Shaping a minibinder against an Achromobacter LprI-like protein

An arginine stands out from a helix of the target and hydrogen-bonds directly to the binder's backbone. It belongs to the lysozyme inhibitor LprI-like N-terminal domain-containing protein from Achromobacter, and its partner is a helical minibinder of 70 residues. Every structure and binding outcome here is a computational estimate, and none has been measured.

The target sequence is: MRIAIMAAAGLMLMQAAGAQAQPQPQLRPIDCSKAATQTDMSMCADQAYRKSDADLNAAYKEVNARLKDDKTALTQFHAAQRAWLFFRDAECAFASAGTSGGSAYPMALSTCLDKLTQARTKELQAYLKCEEGDLTCPVPGKP

The binder starts as: PSEADKRTAQRMLNELGTAFVGLDDDSDEAWDSLERQITDLRDFAEERGLKVYAGRAISLEPIVARLRNQ

Folding the sequences together gives this model.
Amino acid sequence: MRIAIMAAAGLMLMQAAGAQAQPQPQLRPIDCSKAATQTDMSMCADQAYRKSDADLNAAYKEVNARLKDDKTALTQFHAAQRAWLFFRDAECAFASAGTSGGSAYPMALSTCLDKLTQARTKELQAYLKCEEGDLTCPVPGKP
Amino acid sequence: PSEADKRTAQRMLNELGTAFVGLDDDSDEAWDSLERQITDLRDFAEERGLKVYAGRAISLEPIVARLRNQ
């Protein structure tokens, strides 16, 4: 589902940890296979991060659904995910610090967020594919 | 921004991280308290030009809102 971004979202989709407000990306898709300017590359990095973040949230919801009858596991999963979210923001604030105040900062930040978010999404998706009887996997199979 | 302001912002961020990671109560009061800590850090940092700390608060705002509604 595409999130409609109106005047309230015109307070800008603030780059998270961003030192500078960035313009909201255009609603029309940018052809990122042809991005050539730094502005296009920054918008494409933000778009990639938004996609990986949406994929993460979908995997997170599916893991929650699989754990709904195991309150202890669900509590531990939520705590693990909150710790990871806090780590992601701290790491990318650190990793992009050298570009702070420059025009490359939004792209560096979004690229870091996207990379970490894709990796975590794969970890959650792996939980959804655990084999029956695997004691190292805390997530039950699909009903 | 002074060094004292940076230390204060870092302490606020540390307390926010402890509250966010350690949240064990799904009550409106617990979520309201967390959102208030985020706003307090953002306001403190913006008033003092602490861009890194303001960015940390801004990043957490939508994340907390999303988690609260799940």
């Amino acid at each position: 589902m595409r999130i409609a971004i109106m005047a309230a979202a015109g307070l800008m989709l603030m780059q998270a940890a961003g030192a500078q407000a960035q313009p909201q990306p255009q609603l029309r898709p940018i052809d990122c296979s042809k991005a050539a300017t730094q502005t296009d590359m920054s918008m494409c990095a933000d778009q990639a991060y938004r996609k990986s973040d949406a994929d993460l949230n979908a995997a997170y919801k599916e893991v929650n659904a699989r754990l709904k009858d195991d309150k202890t596991a669900l509590t531990q999963f939520h705590a693990a995910q909150r710790a990871w979210l806090f780590f992601r923001d701290a790491e990318c604030a650190f990793a992009s610090a050298g570009t702070s105040g420059g025009s490359a900062y939004p792209m560096a930040l979004s690229t870091c967020l996207d990379k970490l978010t894709q990796a975590r999404t794969k970890e959650l998706q792996a939980y959804l594919k655990c084999e029956e009887g695997d004691l190292t996997c805390p997530v039950p199979g699909k009903p | 921004p002074s060094e004292a302001d940076k230390r204060t912002a870092q302490r606020m961020l540390n307390e926010l991280g402890t509250a966010f990671v350690g949240l064990d109560d799904d009550s409106d009061e617990a979520w309201d308290s967390l959102e208030r800590q985020i706003t307090d850090l953002r306001d403190f940092a913006e008033e003092r030009g602490l861009k890194v700390y303001a960015g940390r608060a801004i990043s957490l705002e939508p994340i907390v809102a999303r988690l609260r509604n799940q």

That arginine is the target's Arg82, and it bonds to the backbone of binder Phe20, Val21 and Leu23, where the first helix runs into a loop. Phe20 also lies against target Leu85 and Phe86. The binder's third helix covers a neighbouring stretch of the target, from Ala90 to Tyr60. We compare each mutant with the incumbent, the best design so far, and every change is made in the binder.

We begin with Q70M, and computed binding goes down sharply. Gln70, the binder's terminal residue, rests against target Tyr60 and Lys61, but with methionine there the binder has no reliable placement. Methionine is similar in size and lacks the amide, so polarity may matter at this tip.

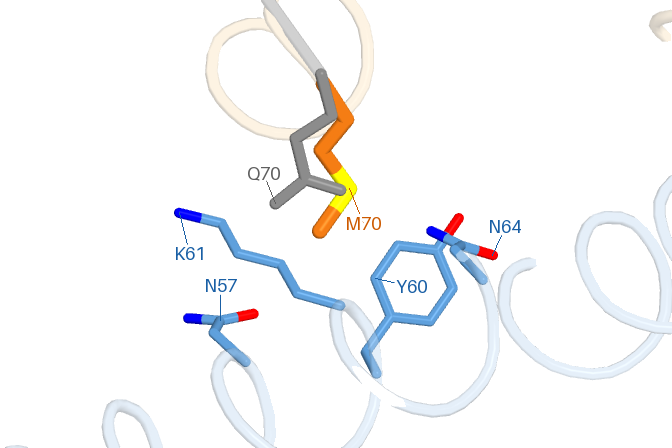
Q70M is overlaid on the earlier pose near target Tyr60 and Lys61, with the old side chain gray, the new one orange and target residues blue. Each close-up shows one of several predicted models, with close polar atoms joined by dashes; only those that persist from model to model count as bonds in the text.

With L13V+G22P+R56I, computed binding falls a long way. In the incumbent, Leu13 meets target Phe86, Gly22 grazes target Arg82, and Arg56 lies on target Ala90. The mutant yields no dependable complex. Proline could distort the backbone that receives Arg82, though any of these changes might be responsible.

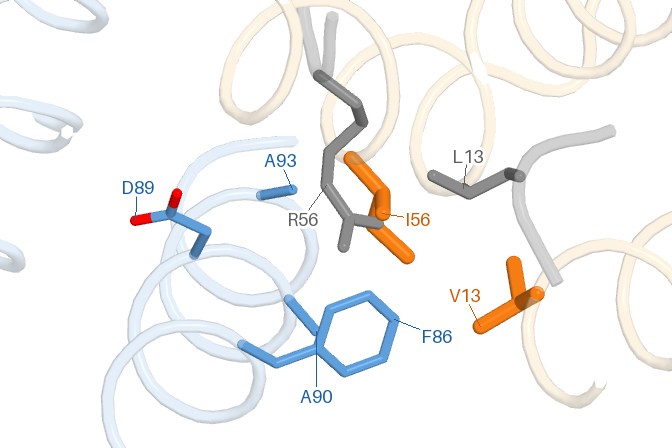
R56I and L13V are shown with target Phe86, Asp89, Ala90 and Ala93.

Next is L13F+R56K+R66M, which takes computed binding far down. Arg66, on the binder's third helix, normally forms a salt bridge with target Asp53 and leans on Asn57. Methionine cannot supply that charge, while phenylalanine adds bulk beside target Phe86 and lysine shortens the reach at position 56. With the mutant's placement uncertain, we cannot separate these effects.

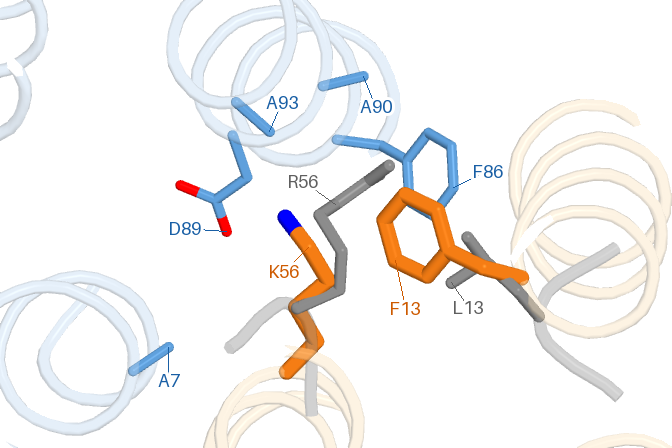
R56K and L13F appear beside target Phe86, Asp89 and Ala90.

For F20V+V21A+L67E+Q70L, computed binding drops steeply, and no convincing arrangement emerges. The first two changes shrink side chains that cover target Arg82, Ala83, Leu85 and Phe86. The others put a charge where Leu67 meets target Tyr60 and remove the amide of Gln70. Lost nonpolar packing is a plausible cause.

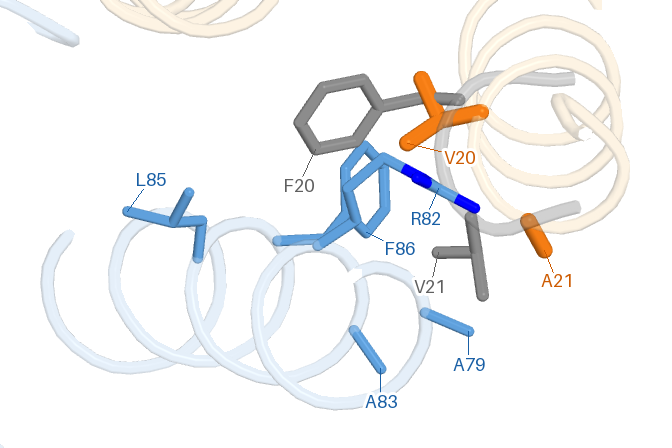
F20V and V21A are overlaid on the earlier pose with target Arg82, Ala83, Leu85 and Phe86.

G55S+I58V+I63L leaves computed binding about level. All three sit on the third helix, where positions 55 and 58 make no lasting target contact before or after. Ile63 rests on target Leu85, whereas leucine only brushes Leu85, Arg88 and Asp89. That looser fit seems tolerable in this combination, but the starting design remains the incumbent.

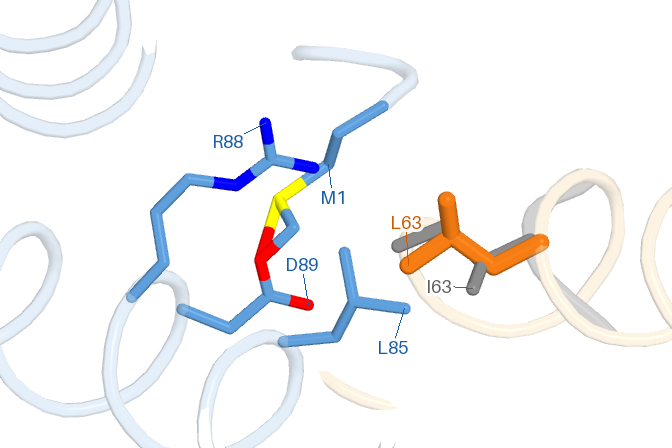
I63L is shown with target Leu85, Arg88 and Asp89.

Now take R56F alone: computed binding goes down heavily. Arg56 lies against target Ala90, next to the acidic Asp89, and with phenylalanine the binder finds no clear seat. A long, flexible, positive side chain probably suits this spot better than a rigid ring.

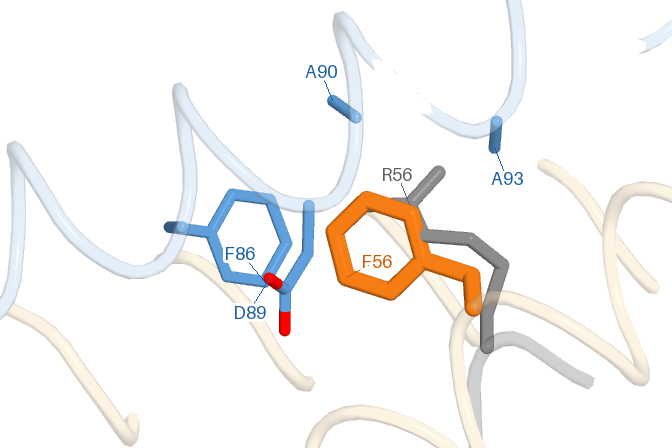
R56F is drawn among target Phe86, Asp89, Ala90 and Ala93.

With T18V+S27D+E46L, computed binding goes up by a wide margin, and this mutant becomes the incumbent. The changes sit in the first helix, the following loop and the second helix, and none holds a steady target contact before or after. Yet the binder repositions. Its Asp25 gains a hydrogen bond to target His78 and a salt bridge to Arg82, and its Asp26 pairs with target Lys71. Meanwhile, binder Ser59 and Leu60 let go of target Asp89 and Phe86, respectively. The benefit appears indirect, perhaps from presenting an acidic loop to basic residues, and no single change can claim it.

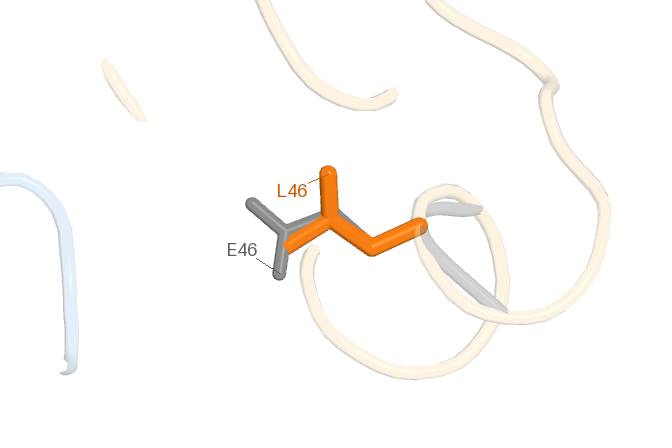
E46L is shown with the old binder overlaid on the new pose and no target residue near enough to draw.

On that background, D25S+V52N+R56K sends computed binding far down and leaves the docking unresolved. Serine removes the charge with which Asp25 engages target Arg82, a likely cost. Asparagine also makes position 52 polar where valine skims target Ser100 and Tyr105, and lysine replaces the arginine lying across target Asp89 and Ala90.

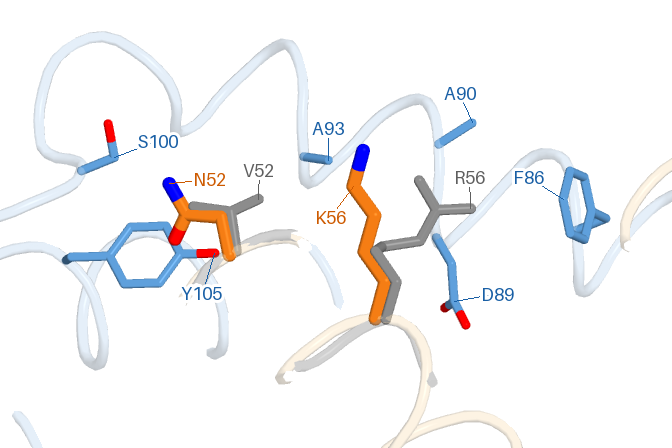
R56K and V52N are overlaid on the earlier pose with target Asp89, Ala90, Ser100 and Tyr105.

The single change L23I lowers computed binding greatly. Both leucine and isoleucine at this loop position press against target Arg82 and bond to it through the backbone. The binder shifts, but these contacts do not explain the loss.

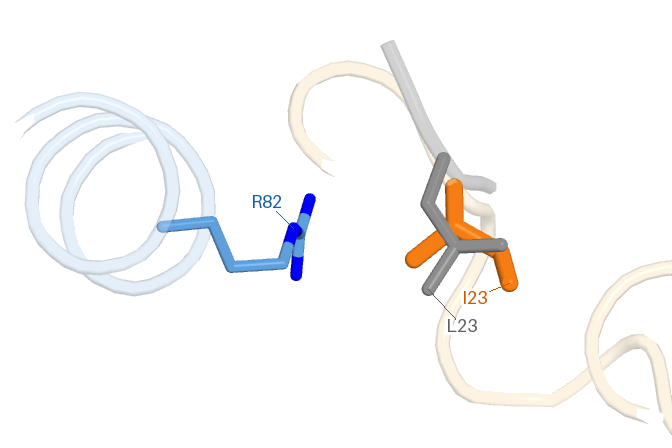
L23I is shown beside target Arg82.

Under G22D, computed binding goes down markedly. At the end of the first helix, either residue only grazes target Arg82, and the binder again moves. Glycine can adopt backbone angles that other residues find costly, which may matter more here than offering Arg82 another acid.

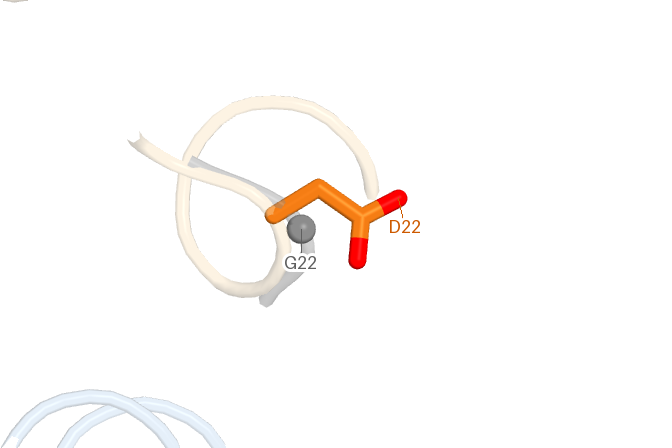
G22D appears with no target residue close enough to draw.

Consider G17V+V52M+I58M+P62M, for which computed binding plunges. The original residues make only glancing contact with target Phe86, Tyr105, Ala17 and Met14, respectively. Each replacement is bulkier or longer, so crowding is possible, but there is no trustworthy complex in which to check.

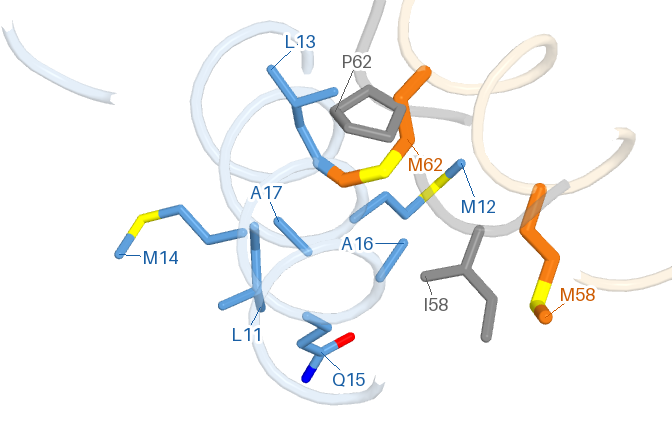
P62M and I58M are drawn with the target stretch from Leu11 to Ala17.

D26S+R42K+R56P+L67I brings a large fall in computed binding, with no settled placement. Serine cannot keep the salt bridge from Asp26 to target Lys71, and proline may disrupt the third helix where it meets target Asp89 and Ala90. Isoleucine reshapes the side chain facing target Tyr60, while binder Arg42 has no regular contact to lose.

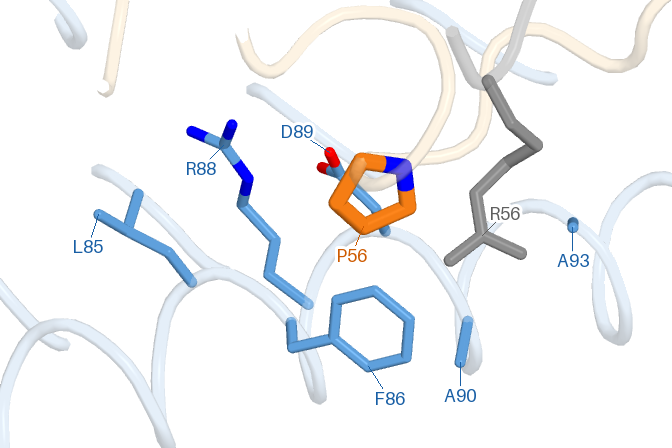
R56P is overlaid on the earlier pose near target Phe86, Asp89 and Ala90.

When we reverse a charge with R66E, computed binding goes down sharply. In the incumbent, Arg66 lies against target Asn57 and hydrogen-bonds to it, and in the starting design it pairs with target Asp53. Glutamate leaves the binder without a credible position, perhaps because it is shorter and repelled by that aspartate.

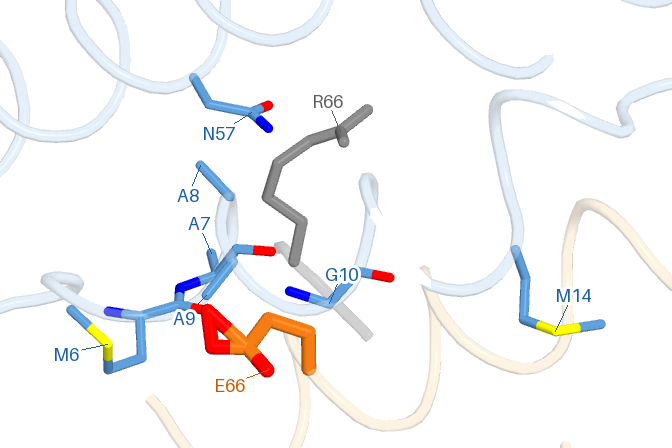
R66E is shown with target Asn57, Met14 and the stretch from Met6 to Gly10.

The mutant D25N+I58Y+R66I shows a steep decline in computed binding and no well-defined complex. Asparagine neutralizes the loop's partner for target Arg82, isoleucine cannot make the side-chain hydrogen bond to target Asn57, and tyrosine adds bulk near target Ala17. The polar losses are reasonable suspects, though neither is isolated.

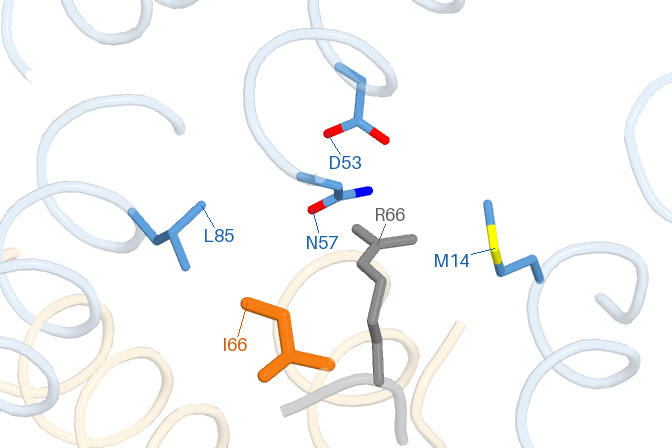
R66I is overlaid on the earlier pose with target Met14, Asp53, Asn57 and Leu85.

With D25E, computed binding goes up, and we carry the change forward. Glutamate keeps the hydrogen bond to target His78 and the salt bridge to Arg82, and now also nestles against both. As the binder adjusts, its Ser59 regains the bond to target Asp89, and its Gln70 touches and hydrogen-bonds to target His78. The extra methylene seems to add reach and packing surface while preserving the charge.

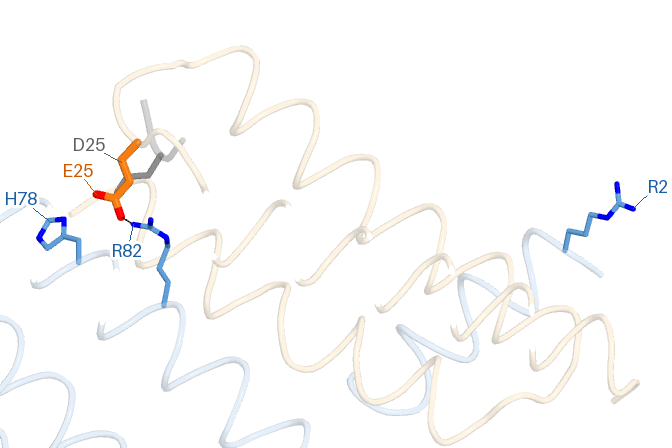
D25E is drawn with target His78, Arg82 and Arg2.

L13M+F20H+L67W pulls computed binding far down, and the binder cannot be placed with confidence. Leu13 and Phe20 share target Phe86, with Phe20 also covering Arg82 and Leu85. Histidine may be too polar for that patch, although the flexible methionine, or a bulky tryptophan facing target Tyr60, could also be to blame.

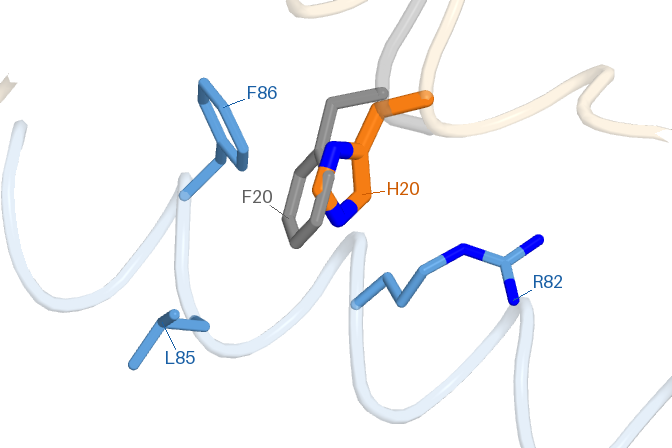
F20H is shown against target Arg82, Leu85 and Phe86.

For L23I+D40E+Y53V+P62K, computed binding rises, and all four changes enter the incumbent. Ile23 keeps leucine's contacts with target Arg82, while binder positions 40, 53 and 62 have no persistent target contact in either form. Binder Val52 now settles on target Tyr105, and binder Leu67 reaches Arg82. In exchange, Leu13, Phe20 and Arg56 give up packing on target Phe86, Leu85 and Asp89, respectively. Recall that L23I alone is strongly unfavourable in an earlier incumbent. Its effect apparently depends on context, whether Glu25 or the accompanying changes, or else those changes outweigh it.

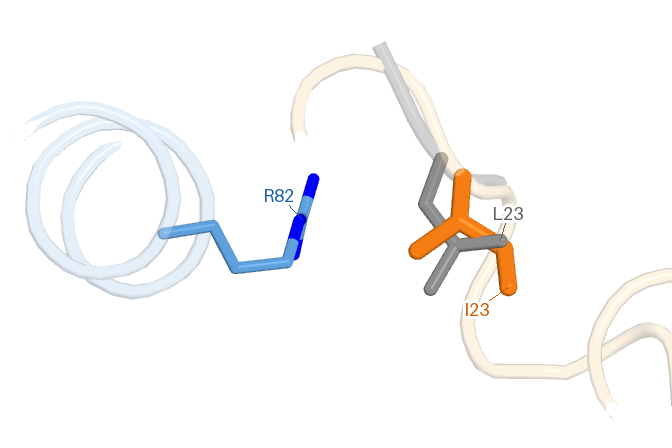
L23I appears next to target Arg82.

With G22S+E25N+D26R+L67Y, computed binding goes down a great deal. Asn25 hydrogen-bonds to target His78 and Arg82 but has no salt bridge, and Arg26 puts a positive charge beside target Lys71. Ser22 makes no steady contact, while Tyr67 bonds to target Asn57 and lies on Tyr60 and Leu85. In the shifted complex, target Arg82 gains packing from binder Val21 and Trp31 but loses the Val21 backbone bond and the Ile23 packing, and binder Leu13 replaces Phe20 on target Phe86. The poorer charge match in the loop plausibly outweighs the new contacts.

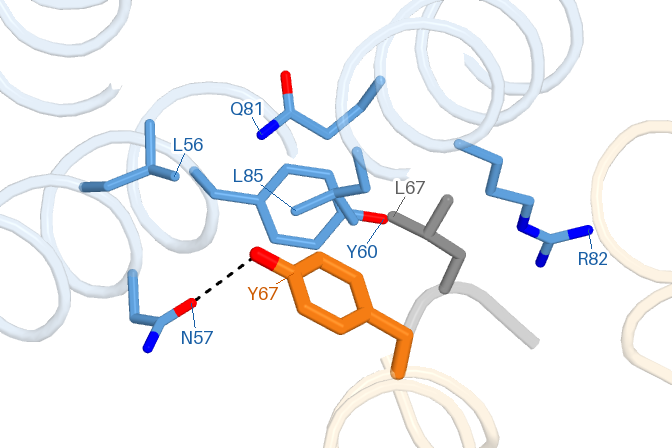
L67Y is shown with target Asn57, Tyr60, Arg82 and Leu85.

The best design overall therefore carries T18V+L23I+E46L together with D25E+S27D+D40E+Y53V+P62K. Its computed binding is far above that of the start, and its interface is predicted with confidence.

Its sequence is: PSEADKRTAQRMLNELGVAFVGIDEDDDEAWDSLERQITELRDFALERGLKVVAGRAISLEKIVARLRNQ

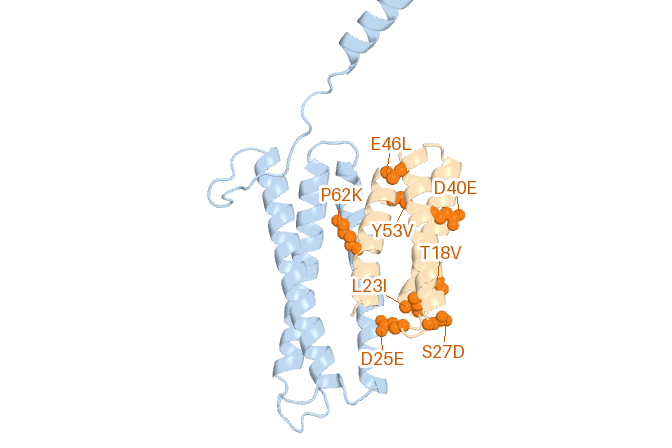
The final complex shows the target in pale blue and the binder in pale orange, with side chains that differ from the start as orange spheres.

So what does this target want? The predictions favor a binder that surrounds target Arg82, offering backbone hydrogen bonds from positions 20, 21 and 23. Nonpolar side chains suit those positions, with Phe20 on target Phe86 and Val21 on target Ala83, and glycine is preferred at 22. In the loop they favor acids: glutamate at 25 for target His78 and Arg82, and aspartate at 26 for target Lys71.

Along the binder's third helix, the favored pattern places nonpolar Val52, Ile63 and Leu67 on target Tyr105, Leu85 and Tyr60. Between them, binder Arg56 covers target Ala90 and Ala93, Ser59 bonds to target Asp89, and Arg66 meets target Asp53 and Asn57. Binder Gln70 completes the interface at target Tyr60.

The clearest things to avoid, each tested alone, are aspartate at 22, phenylalanine at 56, glutamate at 66 and methionine at 70. Combined changes also argue against removing or reversing the loop's charges at 25 and 26. Residues away from the target deserve attention too, since the largest predicted gain comes from a set of changes that make no steady contact with it.